Client: The target is UCP020217 from Desulfonema limicola: MYREKKGNILGRHRNLAWKLAEEAAGLLKKLFCAQKVVVFGSLTSETNFTEWSDIDLAAWGLPLCDYYKAVAAVTGLSPDFEINLVVPGMCSESLLKKIMTQGIAI

The starting binder is this nanobody: QVQLVESGGGLVQAGGSLRLSCAASGYTSGAKLEGWFRQAPGKEREGVAAMDVSKGGALYADSVKGRFTISRDKGKNTVYLQMDSLKPEDTATYYCAALFKYGRRNNELHWGQGTQVTVSS

Predicted starting complex, target first:
């Protein structure tokens, strides 16, 4: 039986989160016609993403009725990660600035 | 089971105001989104407003922006829709809606029974 280092386990966890974020962005673009998807929050940092961290996404081009369905769809993608989805109209000015300056478009 | 009960509907003159309430009872922990939809006779149900329960961000349909305000009383587990500058085209049955998270899967949108809002000219 092999033994994995904690750092390797956390790195694998972060890689799974990125893969899931990309899957969610694809779903948002193809099924809900999102124009742009940005990952923000701790997932954009190699050192701040832990096993308890959420996946934070922002999406452009989602009308209100599609937003409800989009949230349901992305939160249902995995039992292992909490996915938060916001749209620009919901963001405070400071949060939107942080998303636009520190986020990673996918 | 979660039950959503709307109140506050009625007849109002154009330009007037109403405040709708939606009280949640039963199992209410784990709500992800709360909001309002409406449906006029012969039309499809449309979203009016949504609120992220954890951080309170709100989103509105273009047709109601600047006139309607969604808010939440955390202590009473109640969501409100303040409707100002009402127009005849706002006439509809208004439904409270909540998206509840049952674990990390099986998210379901729950509906209230609806409350009638009629705006006369």
């Amino acid at each position: 039986m092999y033994r994995e280092k904690k750092g390797n386990i956390l790195g694998r966890h972060r890689n799974l989160a990125w893969k899931l974020a990309e899957e969610a962005a694809g779903l948002l673009k193809k099924l809900f016609c999102a124009q742009k998807v940005v990952v923000f929050g701790s997932l954009t940092s190699e050192t701040n993403f832990t096993e308890w961290s959420d996946i934070d996404l922002a999406a452009w081009g989602l009308p209100l009725c599609d937003y409800y369905k989009a949230v349901a769809a992305v939160t249902g993608l995995s039992p292992d990660f909490e996915i938060n989805l916001v749209v620009p109209g919901m963001c405070s000015e400071s949060l939107l600035k942080k998303i636009m300056t520190q986020g990673i478009a996918i | 089971q979660v039950q959503l009960v709307e109140s506050g509907g009625g007849l109002v003159q154009a330009g007037g105001s109403l405040r709708l309430s939606c009280a949640a009872s039963g199992y209410t922990s784990g709500a992800k989104l709360e909001g309002w939809f409406r449906q006029a006779p012969g039309k499809e149900r449309e979203g009016v407003a949504a609120m992220d329960v954890s951080k309170g961000g709100a989103l509105y349909a273009d047709s109601v922006k600047g006139r309607f305000t969604i808010s939440r009383d955390k202590g009473k587990n109640t969501v409100y829709l303040q409707m100002d500058s009402l127009k005849p085209e706002d006439t509809a049955t208004y439904y409270c809606a909540a998206l509840f998270k049952y674990g990390r899967r099986n998210n379901e949108l729950h509906w209230g029974q609806g409350t009638q809002v009629t705006v006369s000219s």

Where do they meet?

Consultant: The nanobody covers a largely hydrophobic helical face around target Tyr67, Tyr68 and Val71, and the neighbouring strand from Glu82 to Val86. All structures and binding effects here are computed predictions, with no experimental measurements behind them. Numbering is sequential along each chain and follows no antibody scheme. Each mutant is built on and compared with the reference, the best design so far.

Client: What does changing binder alanine 58 to glycine do?

Consultant: Ala58, in CDR2, only grazes target Gly89 and Met90. The mutation is predicted to be deleterious. No reliable pose emerges; glycine may make the loop too flexible.

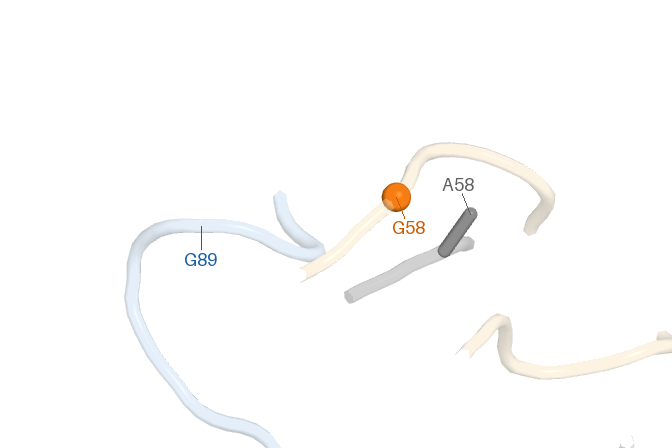
Alanine 58 to glycine near target Gly89, with the old side chain gray, the new one orange and target residues blue. Throughout, dashed lines are the polar contacts of just the one model drawn; the text counts only contacts that most of the models share.

Client: And alanine 58 to threonine with leucine 59 to lysine?

Consultant: Next to Ala58, Leu59 rests against target Leu64, Tyr67, Val87 and Met90. The pair is predicted to be strongly deleterious. The binder cannot be placed confidently. A charge in that greasy patch is a plausible cause, though threonine may contribute.

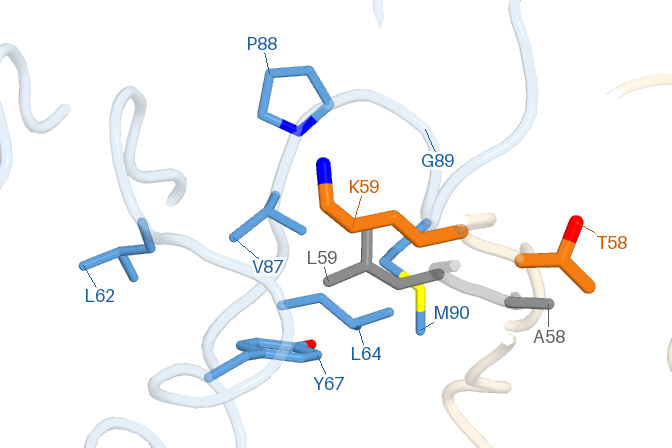
Leucine 59 to lysine and alanine 58 to threonine, with target Leu64, Tyr67, Val87 and Met90.

Client: What about leucine 99 to tyrosine and arginine 104 to asparagine, in CDR3?

Consultant: Leu99 lies against target Val71 and Ala72, and Arg104 against target Pro79. This mutant is predicted to be deleterious, and its pose is uncertain. Tyrosine may crowd the helix, but neither mutation is isolated.

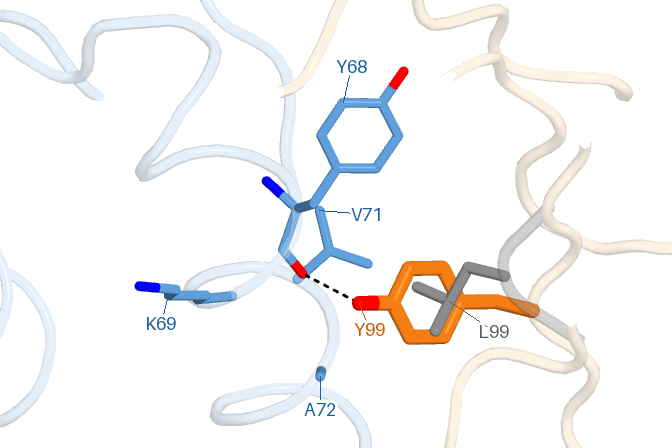
Leucine 99 to tyrosine beside target Tyr68, Val71 and Ala72.

Client: How does alanine 58 to tyrosine fare?

Consultant: It puts a large ring where a methyl group skims target Gly89 and Met90. That is predicted to be deleterious, with no dependable pose. Since shrinking and enlarging both lose, alanine may suit the local loop shape.

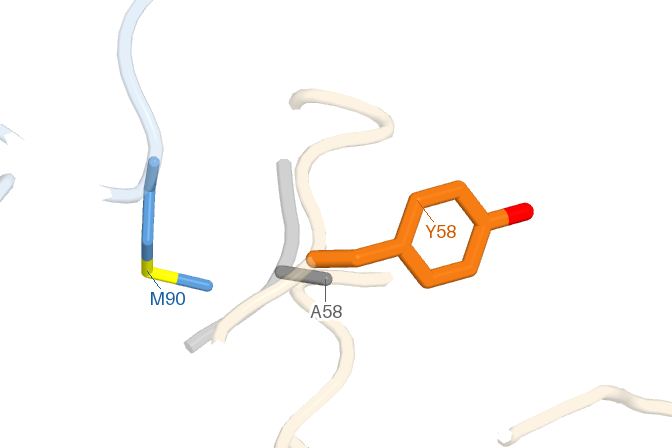
Alanine 58 to tyrosine near target Met90.

Client: What of aspartate 52 to glutamine with arginine 105 to leucine?

Consultant: Asp52 in CDR2 scarcely reaches target Met90, while Arg105 in CDR3 hydrogen bonds to the backbone of target Gly76. The pair is predicted to be beneficial and becomes the reference. Gln52 hydrogen bonds to the backbone of target Leu85, although Leu105 has no stable contact and binder Leu59 loses target Met90. The longer, neutral glutamine may reach the strand better, but the credit cannot be divided.

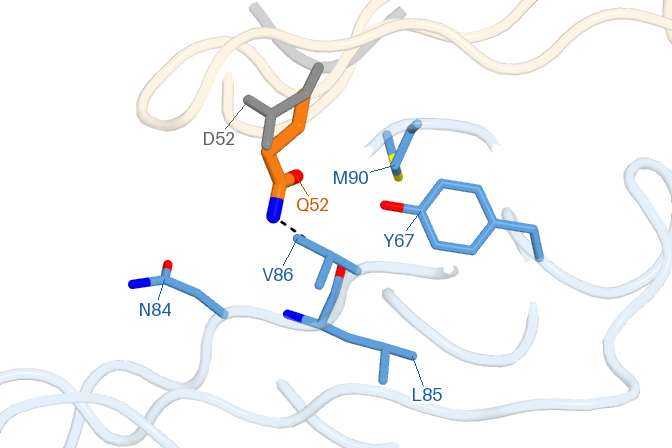
Aspartate 52 to glutamine among target Tyr67, Leu85 and Met90.

Client: Suppose we change glutamine 52 to leucine and leucine 99 to tryptophan?

Consultant: Gln52 holds that bond to target Leu85, and Leu99 meets target Val71 and Ala72. The combination is predicted to be strongly deleterious. Leu52 only brushes the strand, and Trp99 keeps Ala72 alone. Contacts appear elsewhere, including binder Ser54 with target Asn84, but probably cannot repay the lost bond and poorer helix fit.

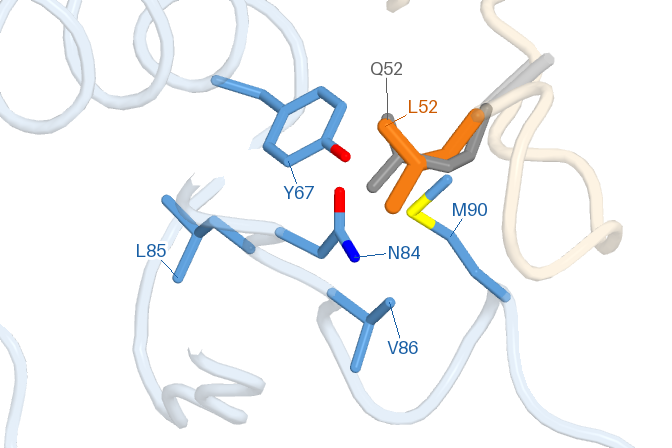
Glutamine 52 to leucine beside target Tyr67, Asn84, Leu85 and Val86.

Client: In CDR1, what about leucine 33 to aspartate and glutamate 34 to proline?

Consultant: Leu33 nestles among target Tyr67, Tyr68 and Val71; Glu34 just reaches Tyr68. This is predicted to be deleterious. Asp33 hydrogen bonds to both tyrosines but loses Val71, and the pose shifts. Binder Lys55 gains contacts around target Cys91, while binder Lys32 loses target Val71, Ile83 and Asn84. New polar bonds seem a poor substitute for the original fit.

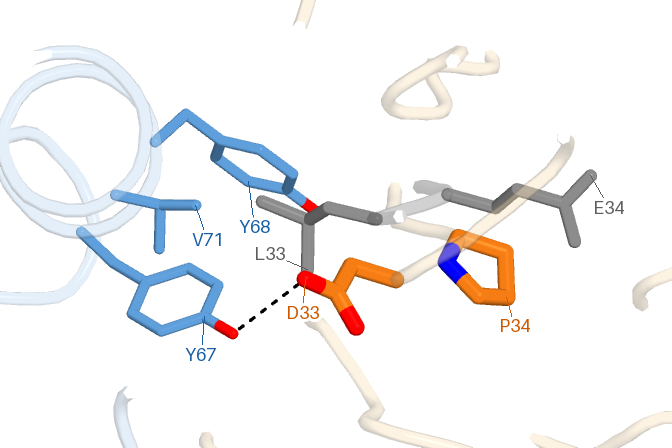
Leucine 33 to aspartate and glutamate 34 to proline, with target Tyr67, Tyr68 and Val71.

Client: And alanine 58 to proline plus arginine 104 to proline?

Consultant: Ala58 skims target Gly89 and Met90, and Arg104 has no lasting contact in this reference. The mutant is predicted to be deleterious. Pro58 touches as lightly as alanine, Pro104 meets target Pro79, and binder Gly57 and Leu59 engage target Met90. These gains do not explain the result; proline may strain either loop.

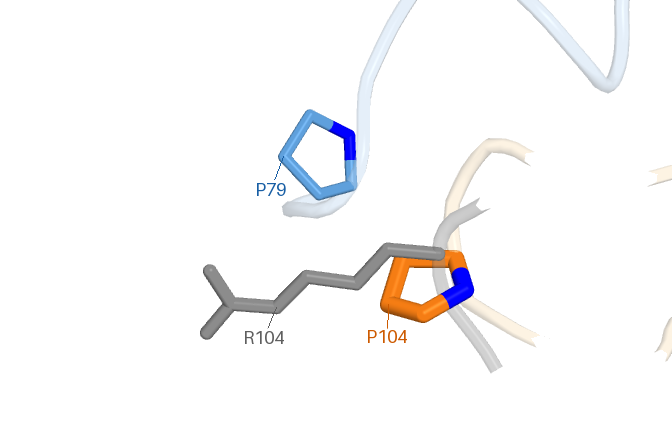
Arginine 104 to proline next to target Pro79.

Client: What happens with lysine 32 to tyrosine, glycine 35 to tryptophan and leucine 59 to tryptophan?

Consultant: Lys32 in CDR1 lies along target Val71 and Thr75, forms a salt bridge with Glu82, and hydrogen bonds to Asn84 and the Ile83 backbone. Binder Gly35 grazes target Tyr68, and Leu59 covers target Leu64, Tyr67, Val87 and Gly89. The trio is predicted to be strongly deleterious. No trustworthy pose remains, perhaps because the salt bridge goes and three bulky rings need room.

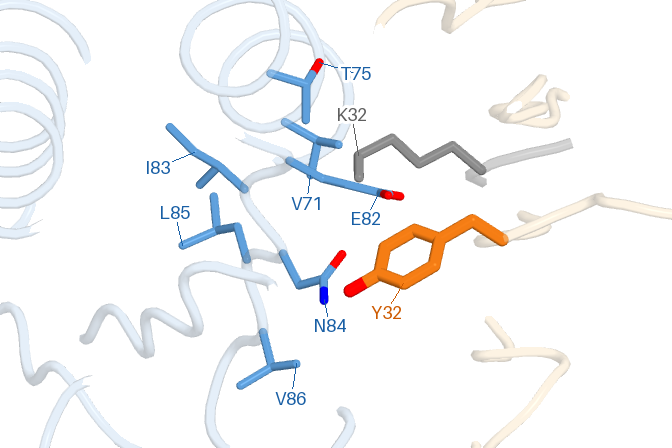
Lysine 32 to tyrosine among target Val71, Thr75, Glu82 and Asn84.

Client: How about lysine 32 to aspartate, glycine 57 to valine and asparagine 107 to serine?

Consultant: Lys32 pairs with target Glu82. Gly57 in CDR2 brushes target Met90, and Asn107 in CDR3 brushes target Ala72, Thr75 and Gly76. This set is predicted to be strongly deleterious, leaving the pose unresolved. Repulsion between Asp32 and target Glu82 is a reasonable suspect, though not an isolated one.

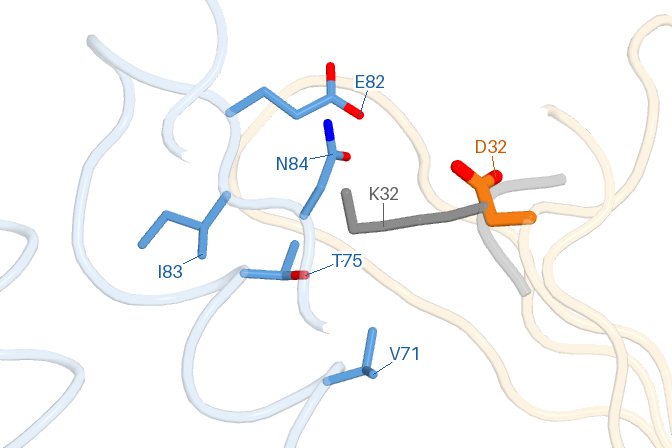
Lysine 32 to aspartate near target Thr75, Glu82 and Asn84.

Client: And leucine 59 to asparagine with asparagine 107 to aspartate?

Consultant: Leu59 covers the patch around target Tyr67 and Val87, while Asn107 sits loosely by target Thr75. The pair is predicted to be strongly deleterious. There is no convincing pose. As with lysine, a polar residue at 59 probably sacrifices hydrophobic packing, and the new charge at 107 may add a cost.

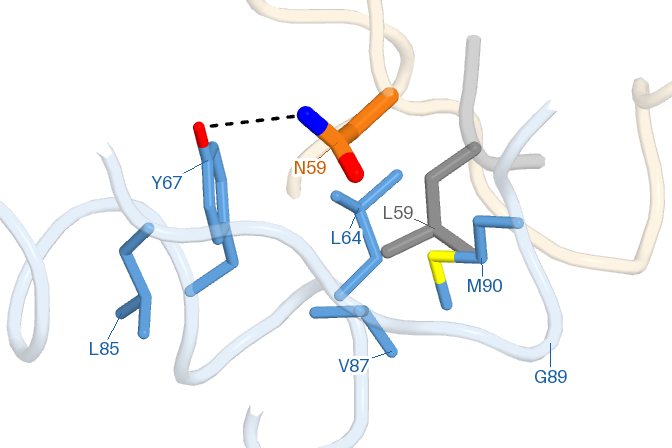
Leucine 59 to asparagine, with target Leu64, Tyr67, Val87 and Gly89.

Client: What about leucine 33 to isoleucine, glutamine 52 to proline and alanine 58 to leucine?

Consultant: Leu33 contacts target Tyr67, Tyr68 and Val71, Gln52 bonds to target Leu85, and Ala58 skims target Gly89 and Met90. The mutant is predicted to be deleterious. Ile33 keeps all three partners and Leu58 remains peripheral, but Pro52 trades its bond for contact with target Tyr67. Binder Lys32 also loses target Val71, Ile83 and Asn84, suggesting poorer anchoring along the strand.

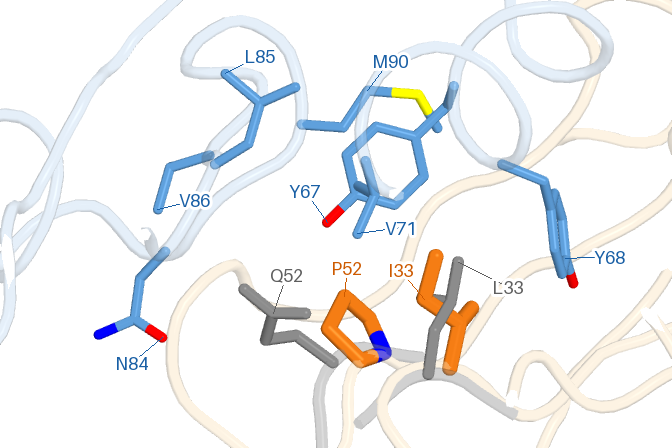
Leucine 33 to isoleucine and glutamine 52 to proline, with target Tyr67, Tyr68, Val71 and Leu85.

Client: And glutamate 34 to aspartate, glycine 35 to aspartate and leucine 99 to phenylalanine?

Consultant: Glu34 and Gly35 lightly touch target Tyr68, and Leu99 rests on target Val71 and Ala72. Together these are predicted to be strongly deleterious. Without a reliable pose the cause is unclear: charge at 35 may be hard to accommodate, and an aromatic ring at 99 may again be too large.

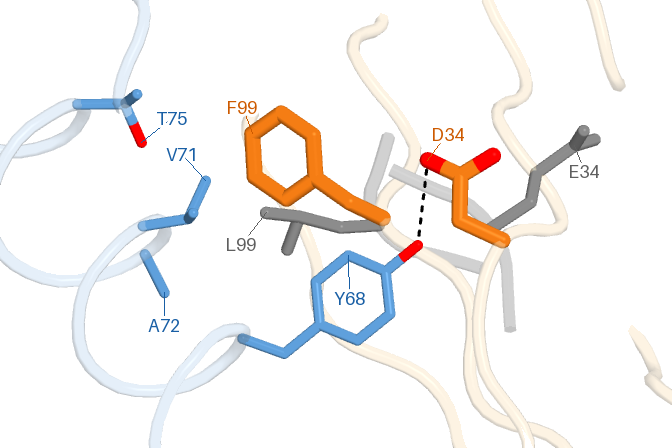
Leucine 99 to phenylalanine and glutamate 34 to aspartate, with target Tyr68, Val71 and Ala72.

Client: What do glycine 35 to alanine, methionine 51 to alanine and asparagine 107 to isoleucine do?

Consultant: Gly35 and Asn107 only graze the target helix, and Met51 in CDR2 has no persistent contact. The set is predicted to be neutral, so the reference stays. Ile107 settles against target Ala72, Thr75 and Gly76, binder Ser54 bonds to target Asn84, and neither alanine holds a contact. The gains may be small, or offset by changes within the nanobody.

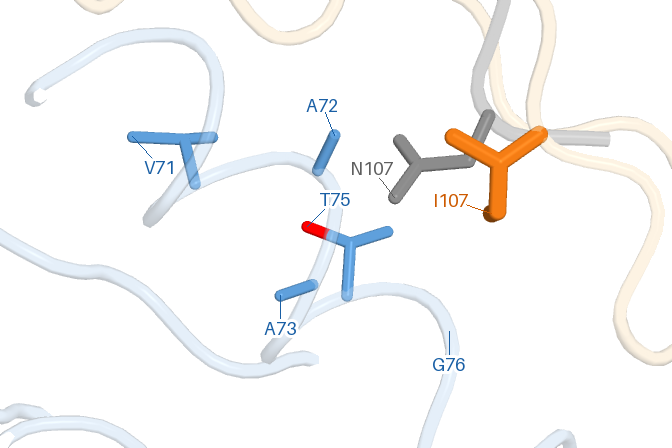
Asparagine 107 to isoleucine beside target Ala72, Thr75 and Gly76.

Client: How about glycine 35 to lysine with glycine 57 to valine?

Consultant: The glycines make glancing contact with target Tyr68 and Met90, respectively. Replacing both is predicted to be strongly deleterious, and no clear pose results. Space at 35 may be limited, since alanine appears in a neutral mutant and larger residues only in losing ones. Val57 could also contribute.

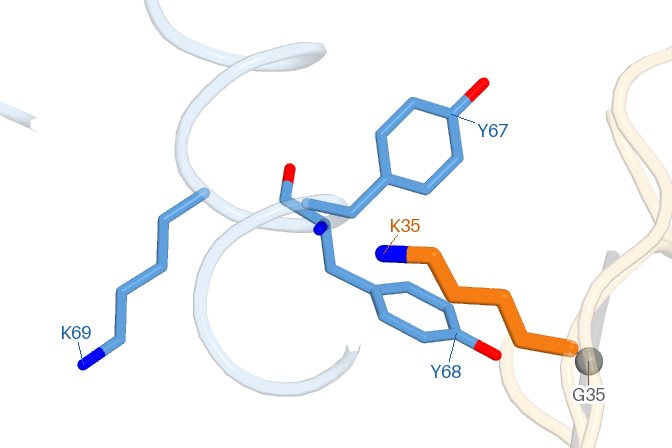
Glycine 35 to lysine, overlaid on the earlier design's pose, near target Tyr67, Tyr68 and Lys69.

Client: What of serine 54 to arginine, glycine 57 to leucine and asparagine 107 to threonine?

Consultant: All three make light contact: Ser54 with target Asn84, Gly57 with target Met90, and Asn107 around target Thr75. This mutant is predicted to be beneficial and is the new reference. Binder Arg54 and Lys55 both form salt bridges with target Asp54, and Arg54 also lies against target Glu82. Leu57 reaches target Leu95, and Thr107 meets target Thr75. Binder Gly35 gains a backbone hydrogen bond to target Tyr68 as binder Ala49 loses one, and Lys32 releases target Asn84. Complementary charge and added packing probably help, though no mutation is isolated.

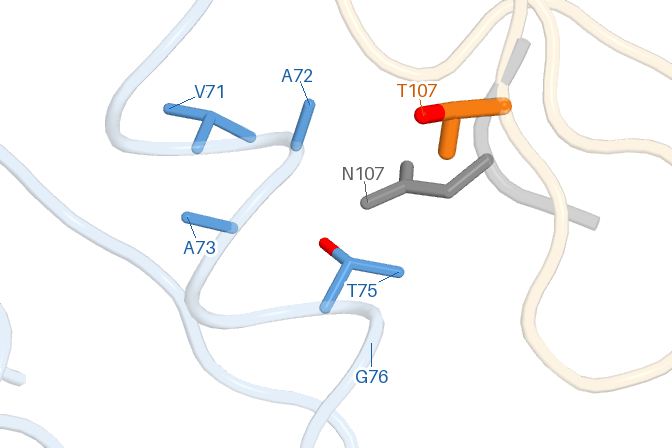
Asparagine 107 to threonine near target Ala72, Thr75 and Gly76.

Client: And phenylalanine 100 to valine?

Consultant: Phe100 in CDR3 has no stable target contact. The mutation is predicted to be beneficial and is carried forward. Val100 has none either. Binder Ala49 regains target Tyr68 and Leu57 adds target Val86, while binder Lys101 loses its salt bridge to target Glu82, and binder Lys65 and Thr107 lose packing with target Met90 and Thr75. These exchanges do not clearly explain the gain; the loop may settle differently.

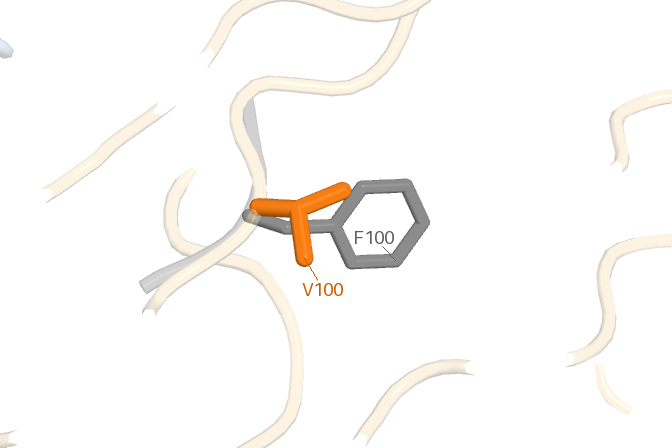
Phenylalanine 100 to valine, with no target residue close enough to draw.

Client: Which design is best overall?

Consultant: It is this one: QVQLVESGGGLVQAGGSLRLSCAASGYTSGAKLEGWFRQAPGKEREGVAAMQVRKGLALYADSVKGRFTISRDKGKNTVYLQMDSLKPEDTATYYCAALVKYGRLNTELHWGQGTQVTVSS

It carries Gln52, Arg54, Leu57, Val100, Leu105 and Thr107. Together they are predicted to be strongly beneficial relative to the start, and the modelled interface is confident.

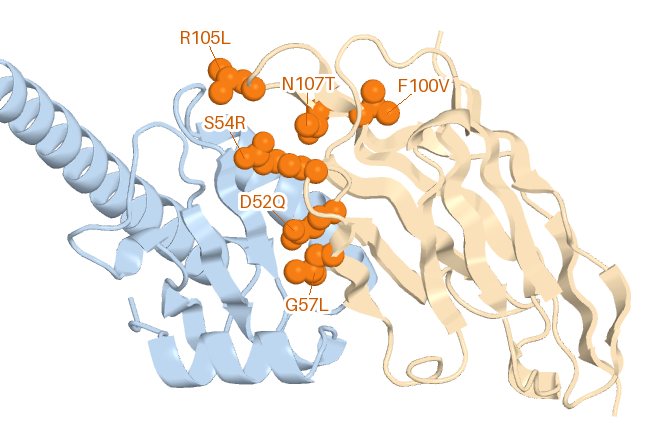
The final complex, with the target pale blue, the binder pale orange and side chains that differ from the start as orange spheres.

Client: So what does this target want from a binder?

Consultant: The predictions favor hydrophobic cover for its helical face: binder Leu33, Leu59 and Leu99 around target Tyr67, Val71 and Ala72, with binder Phe37, Ala50 and Leu109 against target Tyr68. In the best design, Leu57 extends that cover to target Val86 and Leu95, and Leu105 to target Gly76, Ser78 and Pro79.

Along the strands, they favor positive side chains at binder 32, 54 and 55, facing target Glu82 and Asp54, and glutamine at 52 to hydrogen bond with the target backbone. They also favor a small residue at binder 35, alanine at 58 and valine over phenylalanine at 100.

They disfavor polar replacements at binder 33 and 59, aromatic rings at 99, bulk or charge at 35, and giving up Lys32 or Gln52. Those warnings come from combined mutations, so each remains an inference.